The target is the PTS lactose/cellobiose transporter subunit IIA from Listeria.

Target sequence: MEGTELQSFKIISSAGDASSLFLKAVQHAEKSEFAEAEACIEQANQSLREAHHVQTSLIQEEANGSSKELSLLLIHAQDHLMNAFVYSDLVKSVLNLYKRLDEK

Starting nanobody, numbered sequentially along the chain: QVQLQESGGGLVQPGGSLRLSCAASGFTIDTGIMGWVRQAPGEGREWVSAINGNEGITYYADSVKGRFTIARDNVKNTLYLLMDSLKSDDTAVYYCARVEIGKLLSIDDIDYWGQGTQVTVSS

A model of the two together, with the target as the first chain:
């Protein structure tokens, strides 16, 4: 069973990578580089899935009766994870807006 | 082309100190997870310490916590492991490692390894 510090490190790292890649996809879309933007989204979603797997393990440990102490590092990890999910939900809509702008 | 080149290993007495260096080329060390993995004789490979890309958050294995310090110099594109209070159990080959972007700290998630540098702690 992994310690909470390691789990938090993993979530922060993977969710942070996902968020950075989602923002990079938007930067590509601003330049009409839509193939590059889609590649960044694919990589971002891969990183987000890794972060989500770690979070699911935390939830399963709690459900199995493990007592967990909250820490600032774990809270920071949750912030990163939520940010990445929000970007994941919105990034395709942003790409579509830029594609519409090029069609005019 | 990605390359990792370690240096700084050697023979030390228990309680001694060493500084390992890992010169990186072909990428910038502040992207993704980098760190140090060691392999003792007859043992599997284990993560010793890692540092993540954009925030520089660090991780240490319990066996080295408080004795080892991971650091990076983005100007020199170099990763360090400062090893204090060395014990005979620290004897191993130490590898600089880069984790595949978006992956975590499984040994199988490492996409680039250095050649390794031997650290021997003997009385």
């Amino acid at each position: 069973m992994e310690g909470t510090e390691l789990q938090s490190f993993k979530i922060i790292s993977s969710a942070g990578d996902a968020s950075s890649l989602f923002l990079k996809a938007v930067q590509h879309a601003e330049k009409s580089e839509f193939a590059e933007a889609e590649a960044c989204i694919e990589q971002a979603n891969q990183s987000l899935r890794e972060a989500h797997h770690v979070q699911t393990s935390l939830i399963q440990e709690e459900a199995n009766g493990s007592s967990k102490e909250l820490s600032l590092l774990l809270i920071h990890a949750q912030d990163h994870l939520m940010n990445a999910f929000v970007y994941s939900d919105l990034v395709k809509s942003v790409l579509n807006l830029y594609k519409r702008l090029d069609e005019k | 082309q990605v390359q990792l080149q370690e240096s700084g290993g050697g023979l030390v007495q228990p309680g001694g100190s060493l500084r390992l260096s890992c010169a990186a080329s072909g990428f910038t060390i502040d992207t993704g997870i980098m760190g140090w993995v060691r392999q003792a004789p007859g043992e599997g490979r284990e993560w010793v310490s890692a540092i993540n890309g954009n925030e520089g958050i660090t991780y240490y294995a319990d066996s080295v916590k408080g004795r080892f310090t991971i650091a990076r110099d983005n100007v020199k594109n170099t990763l360090y492991l400062l090893m204090d209070s060395l014990k005979s159990d620290d004897t191993a080959v130490y590898y600089c490692a880069r984790v595949e972007i978006g992956k975590l700290l499984s040994i199988d998630d490492i996409d680039y390894w250095g050649q390794g540098t031997q650290v021997t702690v003997s009385s």

All structures and effects on binding here are computed by a model rather than measured.

The first variant is p.Gly102Pro, in the binder's CDR3. Per the model, binding moves downward relative to the starting sequence, which serves as the template until a variant beats it. Gly102 only grazes the target's Ser14, Asp17, Ser47 and Glu50, and with proline the complex has no reliable placement. Proline restricts the backbone and lacks an amide hydrogen, either of which could disturb the loop, but there are no dependable contacts to confirm that.

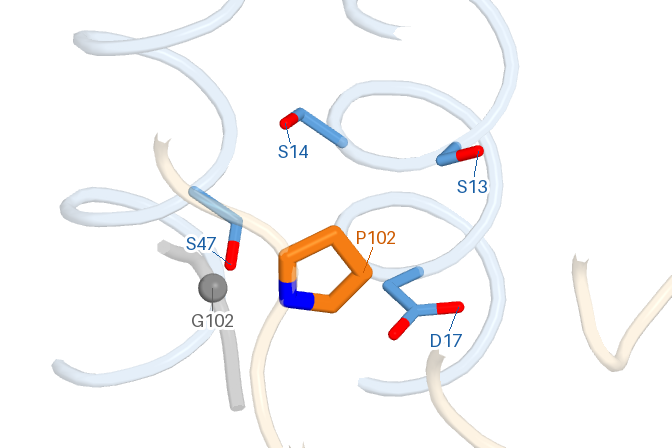
Close-up of p.Gly102Pro, with the old residue in gray, the new one in orange, and the target's Ser13, Ser14, Asp17 and Ser47 in blue. The close-ups each come from a single predicted structure, whose polar contacts are dashed; a bond that most other predictions lack is treated as absent in the text.

For p.Gly102Asp, the predicted effect is unfavorable for binding. Glycine's light contacts again give way to an uncertain pose. A carboxylate may be unwelcome so near the target's acidic Asp17 and Glu50, though that is inferred only from where glycine sits.

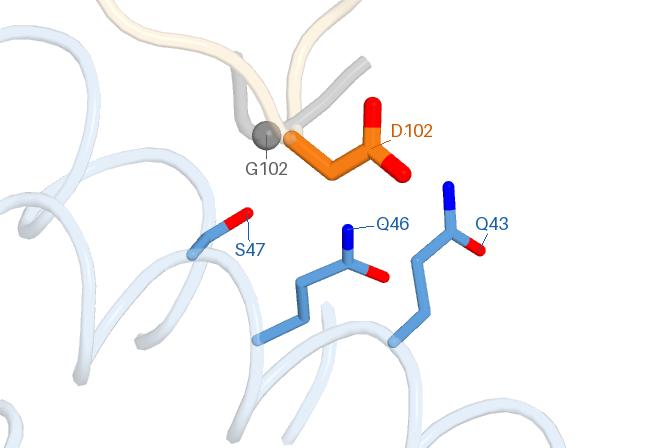
The p.Gly102Asp replacement beside target residues Gln43, Gln46 and Ser47.

Further along CDR3, p.Leu105Met seems to help binding in the model, and it becomes the template. Leucine rests against the target's Phe9, while methionine keeps that contact and reaches Leu6 and Lys10 too. The binder's Ile57 also picks up the target's Ile12. A flexible, unbranched hydrophobic chain plausibly follows this helix surface better than a forked one.

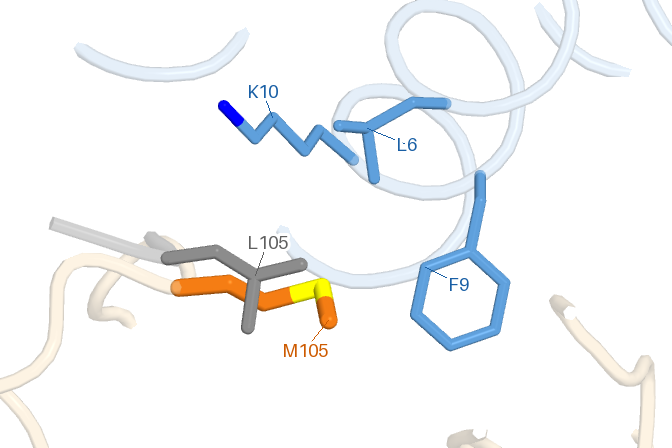
The p.Leu105Met replacement with target residues Leu6, Phe9 and Lys10.

Per the model, p.Asn52Gln in CDR2 probably impairs recognition of the target, so asparagine stays. Asn52 lies against the target's Phe9 and hydrogen-bonds to Ser13. Glutamine retains the packing but loses the bond. Both carry the same amide group, which suggests that the extra methylene puts it out of register with the serine.

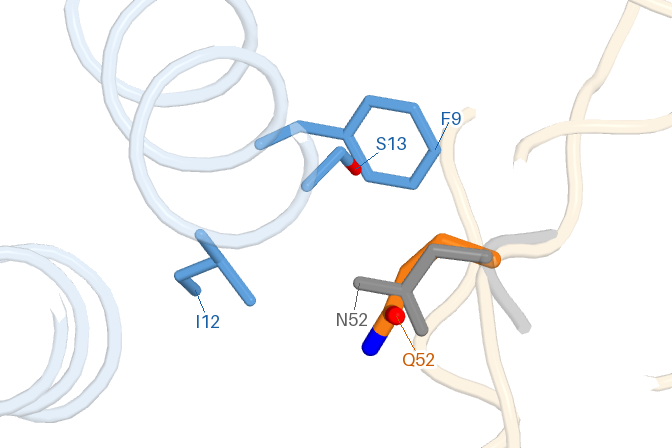
Binder position 52 in p.Asn52Gln, with the target's Phe9, Ile12 and Ser13.

After p.Ile57Phe, also in CDR2, modelled binding falls relative to the template. Isoleucine contacts the target's Ile12 and Leu73, and phenylalanine keeps both while adding His76. However, the binder's Asp62 now sits close to the target's Glu5, another negative charge. The bulky ring may shift the binder enough that the added contact is not worth its cost. Ile57 is retained.

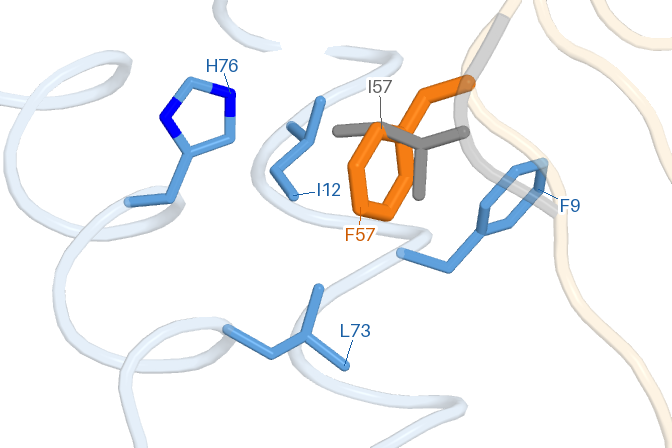
The p.Ile57Phe replacement among target residues Phe9, Ile12, Leu73 and His76.

The CDR1 replacement p.Ile33Val has a computed effect that is favorable for binding, and it joins Met105 in the template. Isoleucine touches the target's Phe9 and Ser13, whereas valine touches only Phe9, and the binder's Ile57 loses its contact with the target's Leu73. These losses do not explain an improvement. Possibly the shorter side chain eases crowding near Ser13 while still covering the aromatic ring.

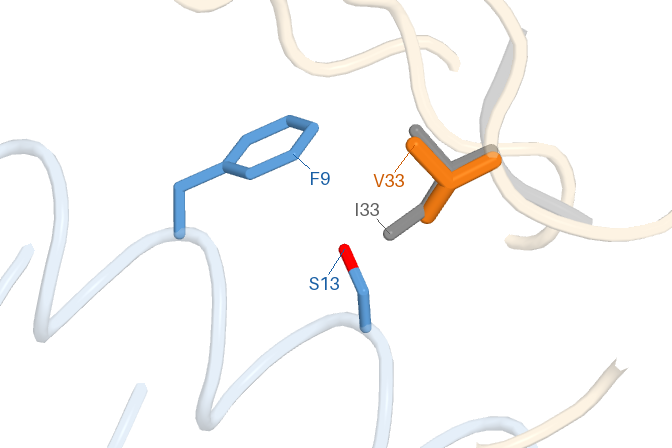
The p.Ile33Val replacement next to the target's Phe9 and Ser13.

Tried on this updated template, p.Gly102Asp seems to hurt predicted binding severely. The Gly102 backbone now hydrogen-bonds to the target's Ser14 and Asp17. Aspartate gives up those bonds and lies against the target's Gln46, while the binder's Leu104 comes off the target's Lys10. The loop appears to be displaced, perhaps because the new acid avoids Asp17.

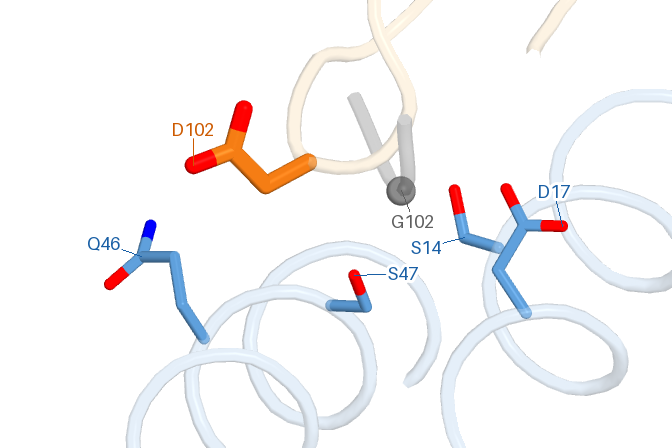
The p.Gly102Asp replacement with target residues Ser14, Asp17, Gln46 and Ser47.

Back in CDR1, p.Val33Leu probably weakens recognition, according to the model, and valine is kept. Either side chain reaches the target's Phe9, but with leucine the binder's Asn52 loses its hydrogen bond to the target's Ser13. Since valine also outranks isoleucine, this spot seems to suit a compact hydrophobic residue that leaves its neighbors undisturbed.

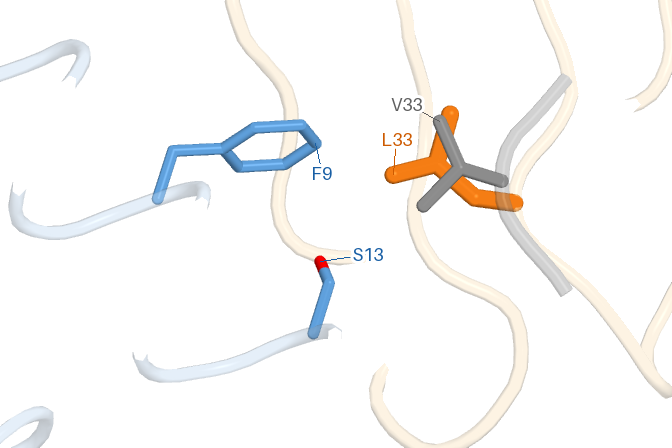
Binder position 33 in p.Val33Leu, with the target's Phe9 and Ser13.

With p.Ile57Leu and p.Leu104Asp together, predicted binding moves neither up nor down to any clear degree, and the template stands. Leu57 keeps isoleucine's contacts with the target's Phe9 and Ile12 and adds Leu73. In CDR3, Asp104 abandons leucine's packing against the target's Lys10, Glu50 and Val54 and brings its negative charge near Glu50.

The neighbors change as well. Binder Asn52 gains packing against target Ser13, and binder Asn54 bonds to that serine's backbone and meets target Gly16. Meanwhile, binder Gly102 loses its backbone bonds and Met105 leaves target Leu6. Gains in CDR2 may offset losses in CDR3, but neither replacement is tested alone.

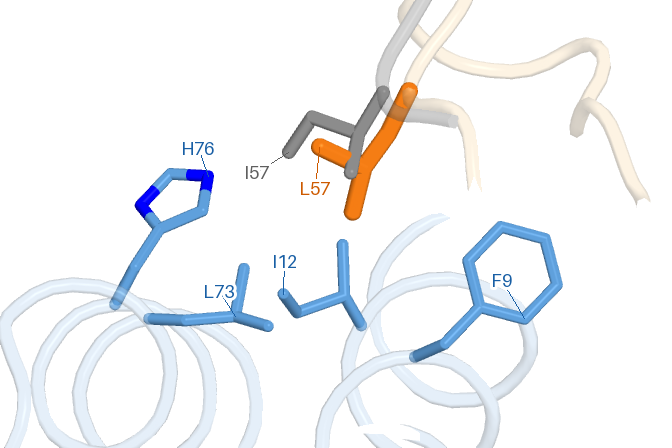
The p.Ile57Leu replacement with target residues Phe9, Ile12, Leu73 and His76.

For p.Ile57Pro plus p.Gly102Lys, the computed effect is strongly unfavorable for binding. In the template, Ile57 covers the target's Phe9 and Ile12, and Gly102 bonds to its Ser14 and Asp17. The variant cannot be positioned with confidence, so its contacts offer no explanation, and the blame cannot be divided between the replacements.

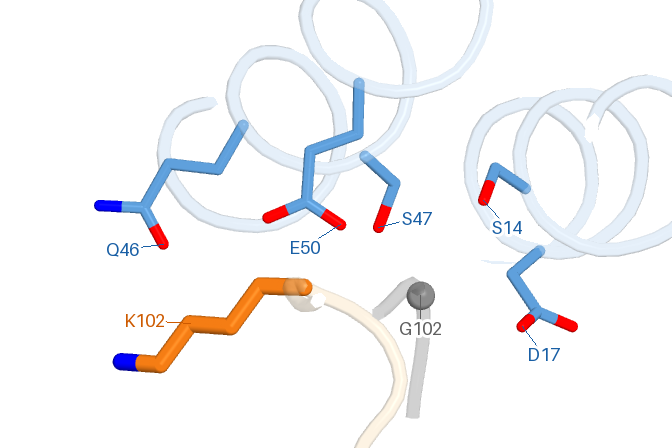
The p.Gly102Lys replacement with target residues Ser14, Asp17, Gln46, Ser47 and Glu50.

On its own, p.Gly102Thr seems to hurt modelled binding a great deal. The backbone bonds to the target's Ser14 and Asp17 disappear, leaving threonine to brush its Gln43, Gln46, Ser47 and Glu50. The binder's Met105 also loses the target's Leu6. Branching right next to the backbone may hinder the loop shape that glycine allows, with little packing in return.

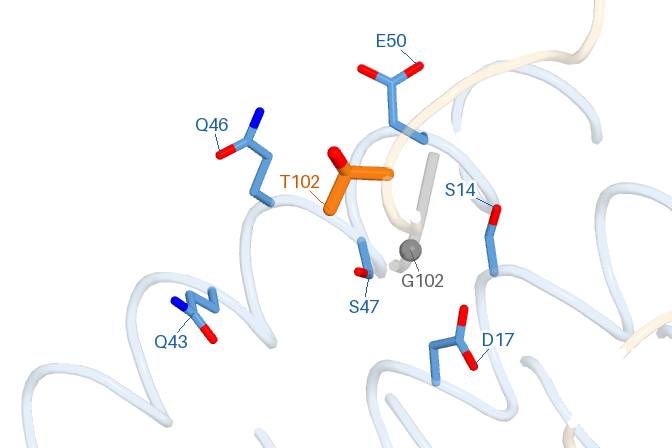
The p.Gly102Thr replacement amid the target's Ser14, Asp17, Gln43, Gln46, Ser47 and Glu50.

Per the model, combining p.Ile57Val with p.Gly102Lys probably impairs recognition severely. No trustworthy pose emerges to show what becomes of the packing against target Phe9 and Ile12 or the bonds to target Ser14 and Asp17. Valine is a much gentler change than proline, so suspicion falls on the lysine these paired variants share, although neither isolates it.

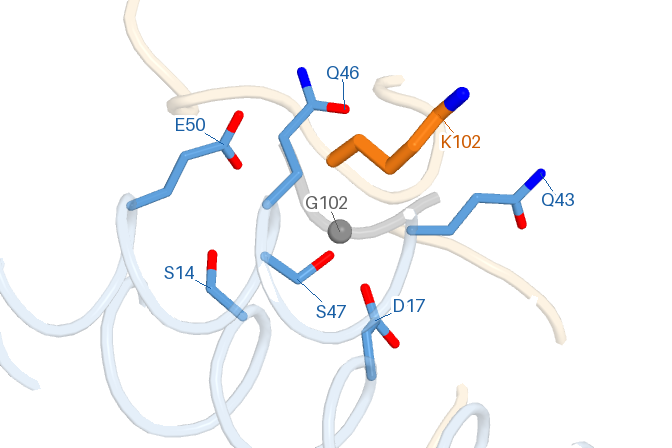
Binder position 102 in p.Gly102Lys, with the target's Ser14, Asp17, Gln43, Gln46, Ser47 and Glu50.

After p.Lys103Tyr in CDR3, computed binding drops far below the template's. Lysine only skims the target's Gln46 and Glu50, whereas tyrosine settles against its Ser13 and Asp17. The binder's Ile101 then loses contact with that aspartate, and Gly102 loses its backbone bonds. The ring seems to take over surface that the rest of the loop was using, so a lightly engaged residue is not necessarily free to change.

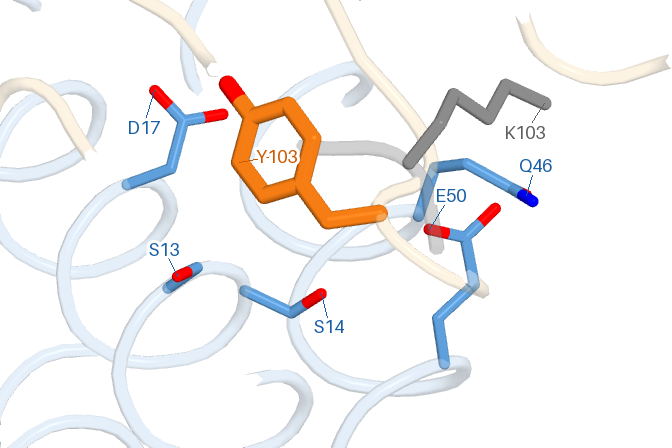
The p.Lys103Tyr replacement with target residues Ser13, Ser14, Asp17, Gln46 and Glu50.

The pair p.Asn54His and p.Gly102Asn is predicted to be highly unfavorable for binding. In CDR2, Asn54 hydrogen-bonds to the backbone of the target's Ile12, while histidine makes only glancing contact with its Asp17 and Ser20. Asn102 trades glycine's bonds to target Ser14 and Asp17 for packing against Gln46 and bonds to Ser47, including its backbone. Binder Leu104 also leaves target Lys10. The new bonds apparently do not repay the losses, though either replacement could be responsible.

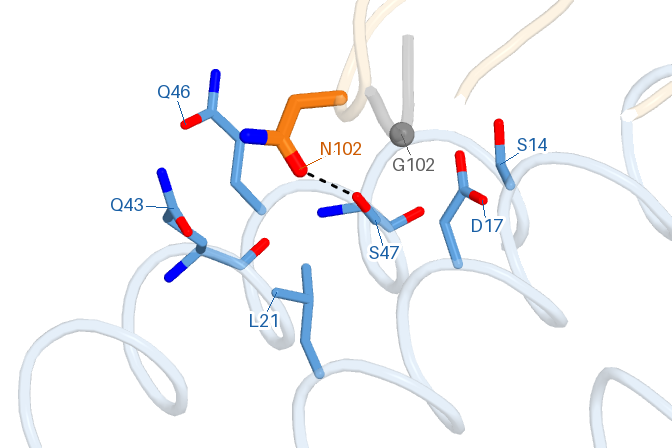
The p.Gly102Asn replacement with the target's Ser14, Asp17, Leu21, Gln43, Gln46 and Ser47.

In CDR2, p.Glu55Ser seems to do major harm to predicted binding. Glutamate hydrogen-bonds to the target's His76 and His80 and leans on His76, while serine holds no consistent contact. Binder Asn52 shifts its packing from target Phe9 to Ser13 and bonds to Asp17, and binder Gly102 loses its backbone bonds. Serine is probably too short to reach the histidines, and the changes as far away as CDR3 suggest that glutamate helps orient the whole nanobody.

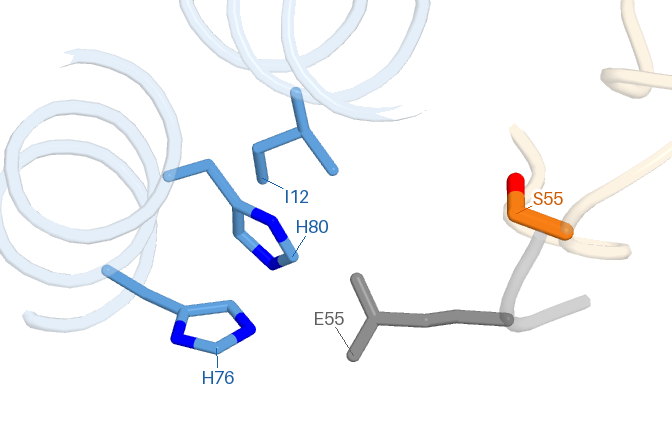
The p.Glu55Ser replacement beside target residues Ile12, His76 and His80.

Per the model, p.Gly102Leu with p.Leu104Glu probably enhances recognition of the target, and both enter the template. Leu102 keeps a backbone bond to the target's Ser14, drops the one to Asp17, and adds packing against Phe9 and Lys10. Glu104 exchanges leucine's packing against target Lys10, Glu50 and Val54 for a salt bridge and a backbone hydrogen bond to Lys10, though it also approaches the target's negatively charged Glu2.

Elsewhere, target Asp17 loses the binder's Ile101 but gains packing from Thr31 and a backbone bond from Gly32, both in CDR1. Binder Asn52 adds packing against target Ser13, while Met105 lets go of target Lys10. Leucine may offer a hydrophobic fit that the other replacements at 102 lack, with glutamate securing the lysine's charged tip, but the gain belongs to the pair.

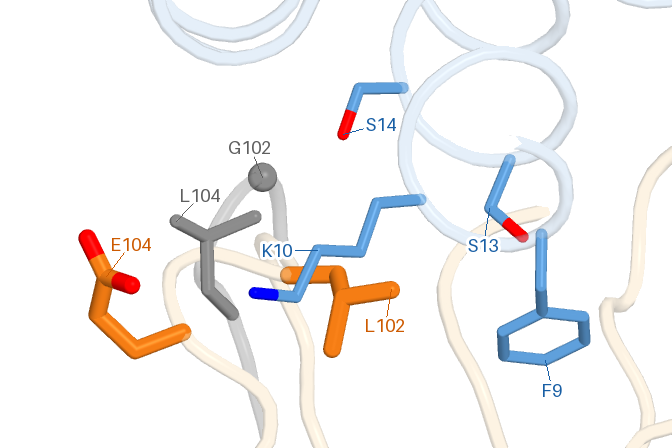
The p.Gly102Leu and p.Leu104Glu replacements with target residues Phe9, Lys10, Ser13 and Ser14, the old binder overlaid on the new pose.

The best design overall carries p.Ile33Val, p.Gly102Leu, p.Leu104Glu and p.Leu105Met. Its predicted binding ranks far above that of the start, with moderate confidence in the modelled interface.

Its sequence: QVQLQESGGGLVQPGGSLRLSCAASGFTIDTGVMGWVRQAPGEGREWVSAINGNEGITYYADSVKGRFTIARDNVKNTLYLLMDSLKSDDTAVYYCARVEILKEMSIDDIDYWGQGTQVTVSS

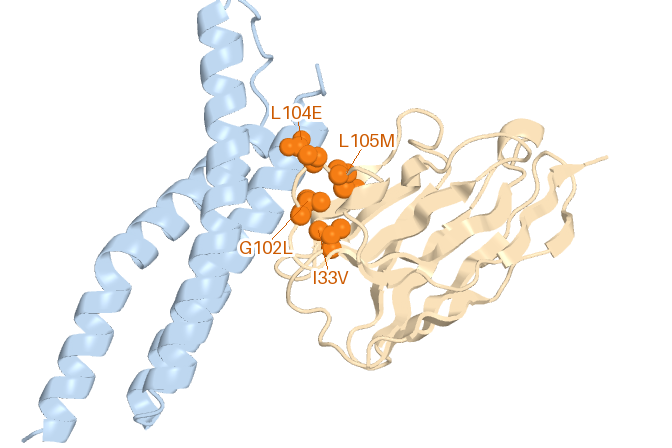
The whole final complex, with the target in pale blue, the binder in pale orange, and side chains that differ from the start as orange spheres.

The predictions favor a binder that surrounds the target's Phe9, and the nearby Leu6 and Ile12, with well-sized hydrophobic groups. On the binder, that means a compact valine at 33, a flexible methionine at 105 and an aliphatic residue such as isoleucine at 57, supported by the unvaried Ala50 and Tyr59. They also favor polar groups with suitable reach: binder Asn52 for target Ser13, and especially binder Glu55 for target His76 and His80. The best model has further salt bridges from binder Asp30 to target Lys24 and from binder Lys65 to target Glu5, though no variant tests them.

In CDR3, the preferred arrangement pairs Leu102 with Glu104, combining packing, backbone hydrogen bonds and a charge matched to the target's Lys10, and keeps lysine at 103. The predictions argue against proline, aspartate or threonine at binder position 102, and less directly against lysine or asparagine there. They also disfavor extra length at 33 or 52, shortening 55 to serine, and the aromatic rings tried at 57 and 103, which add contacts of their own but appear to unsettle the surrounding interface.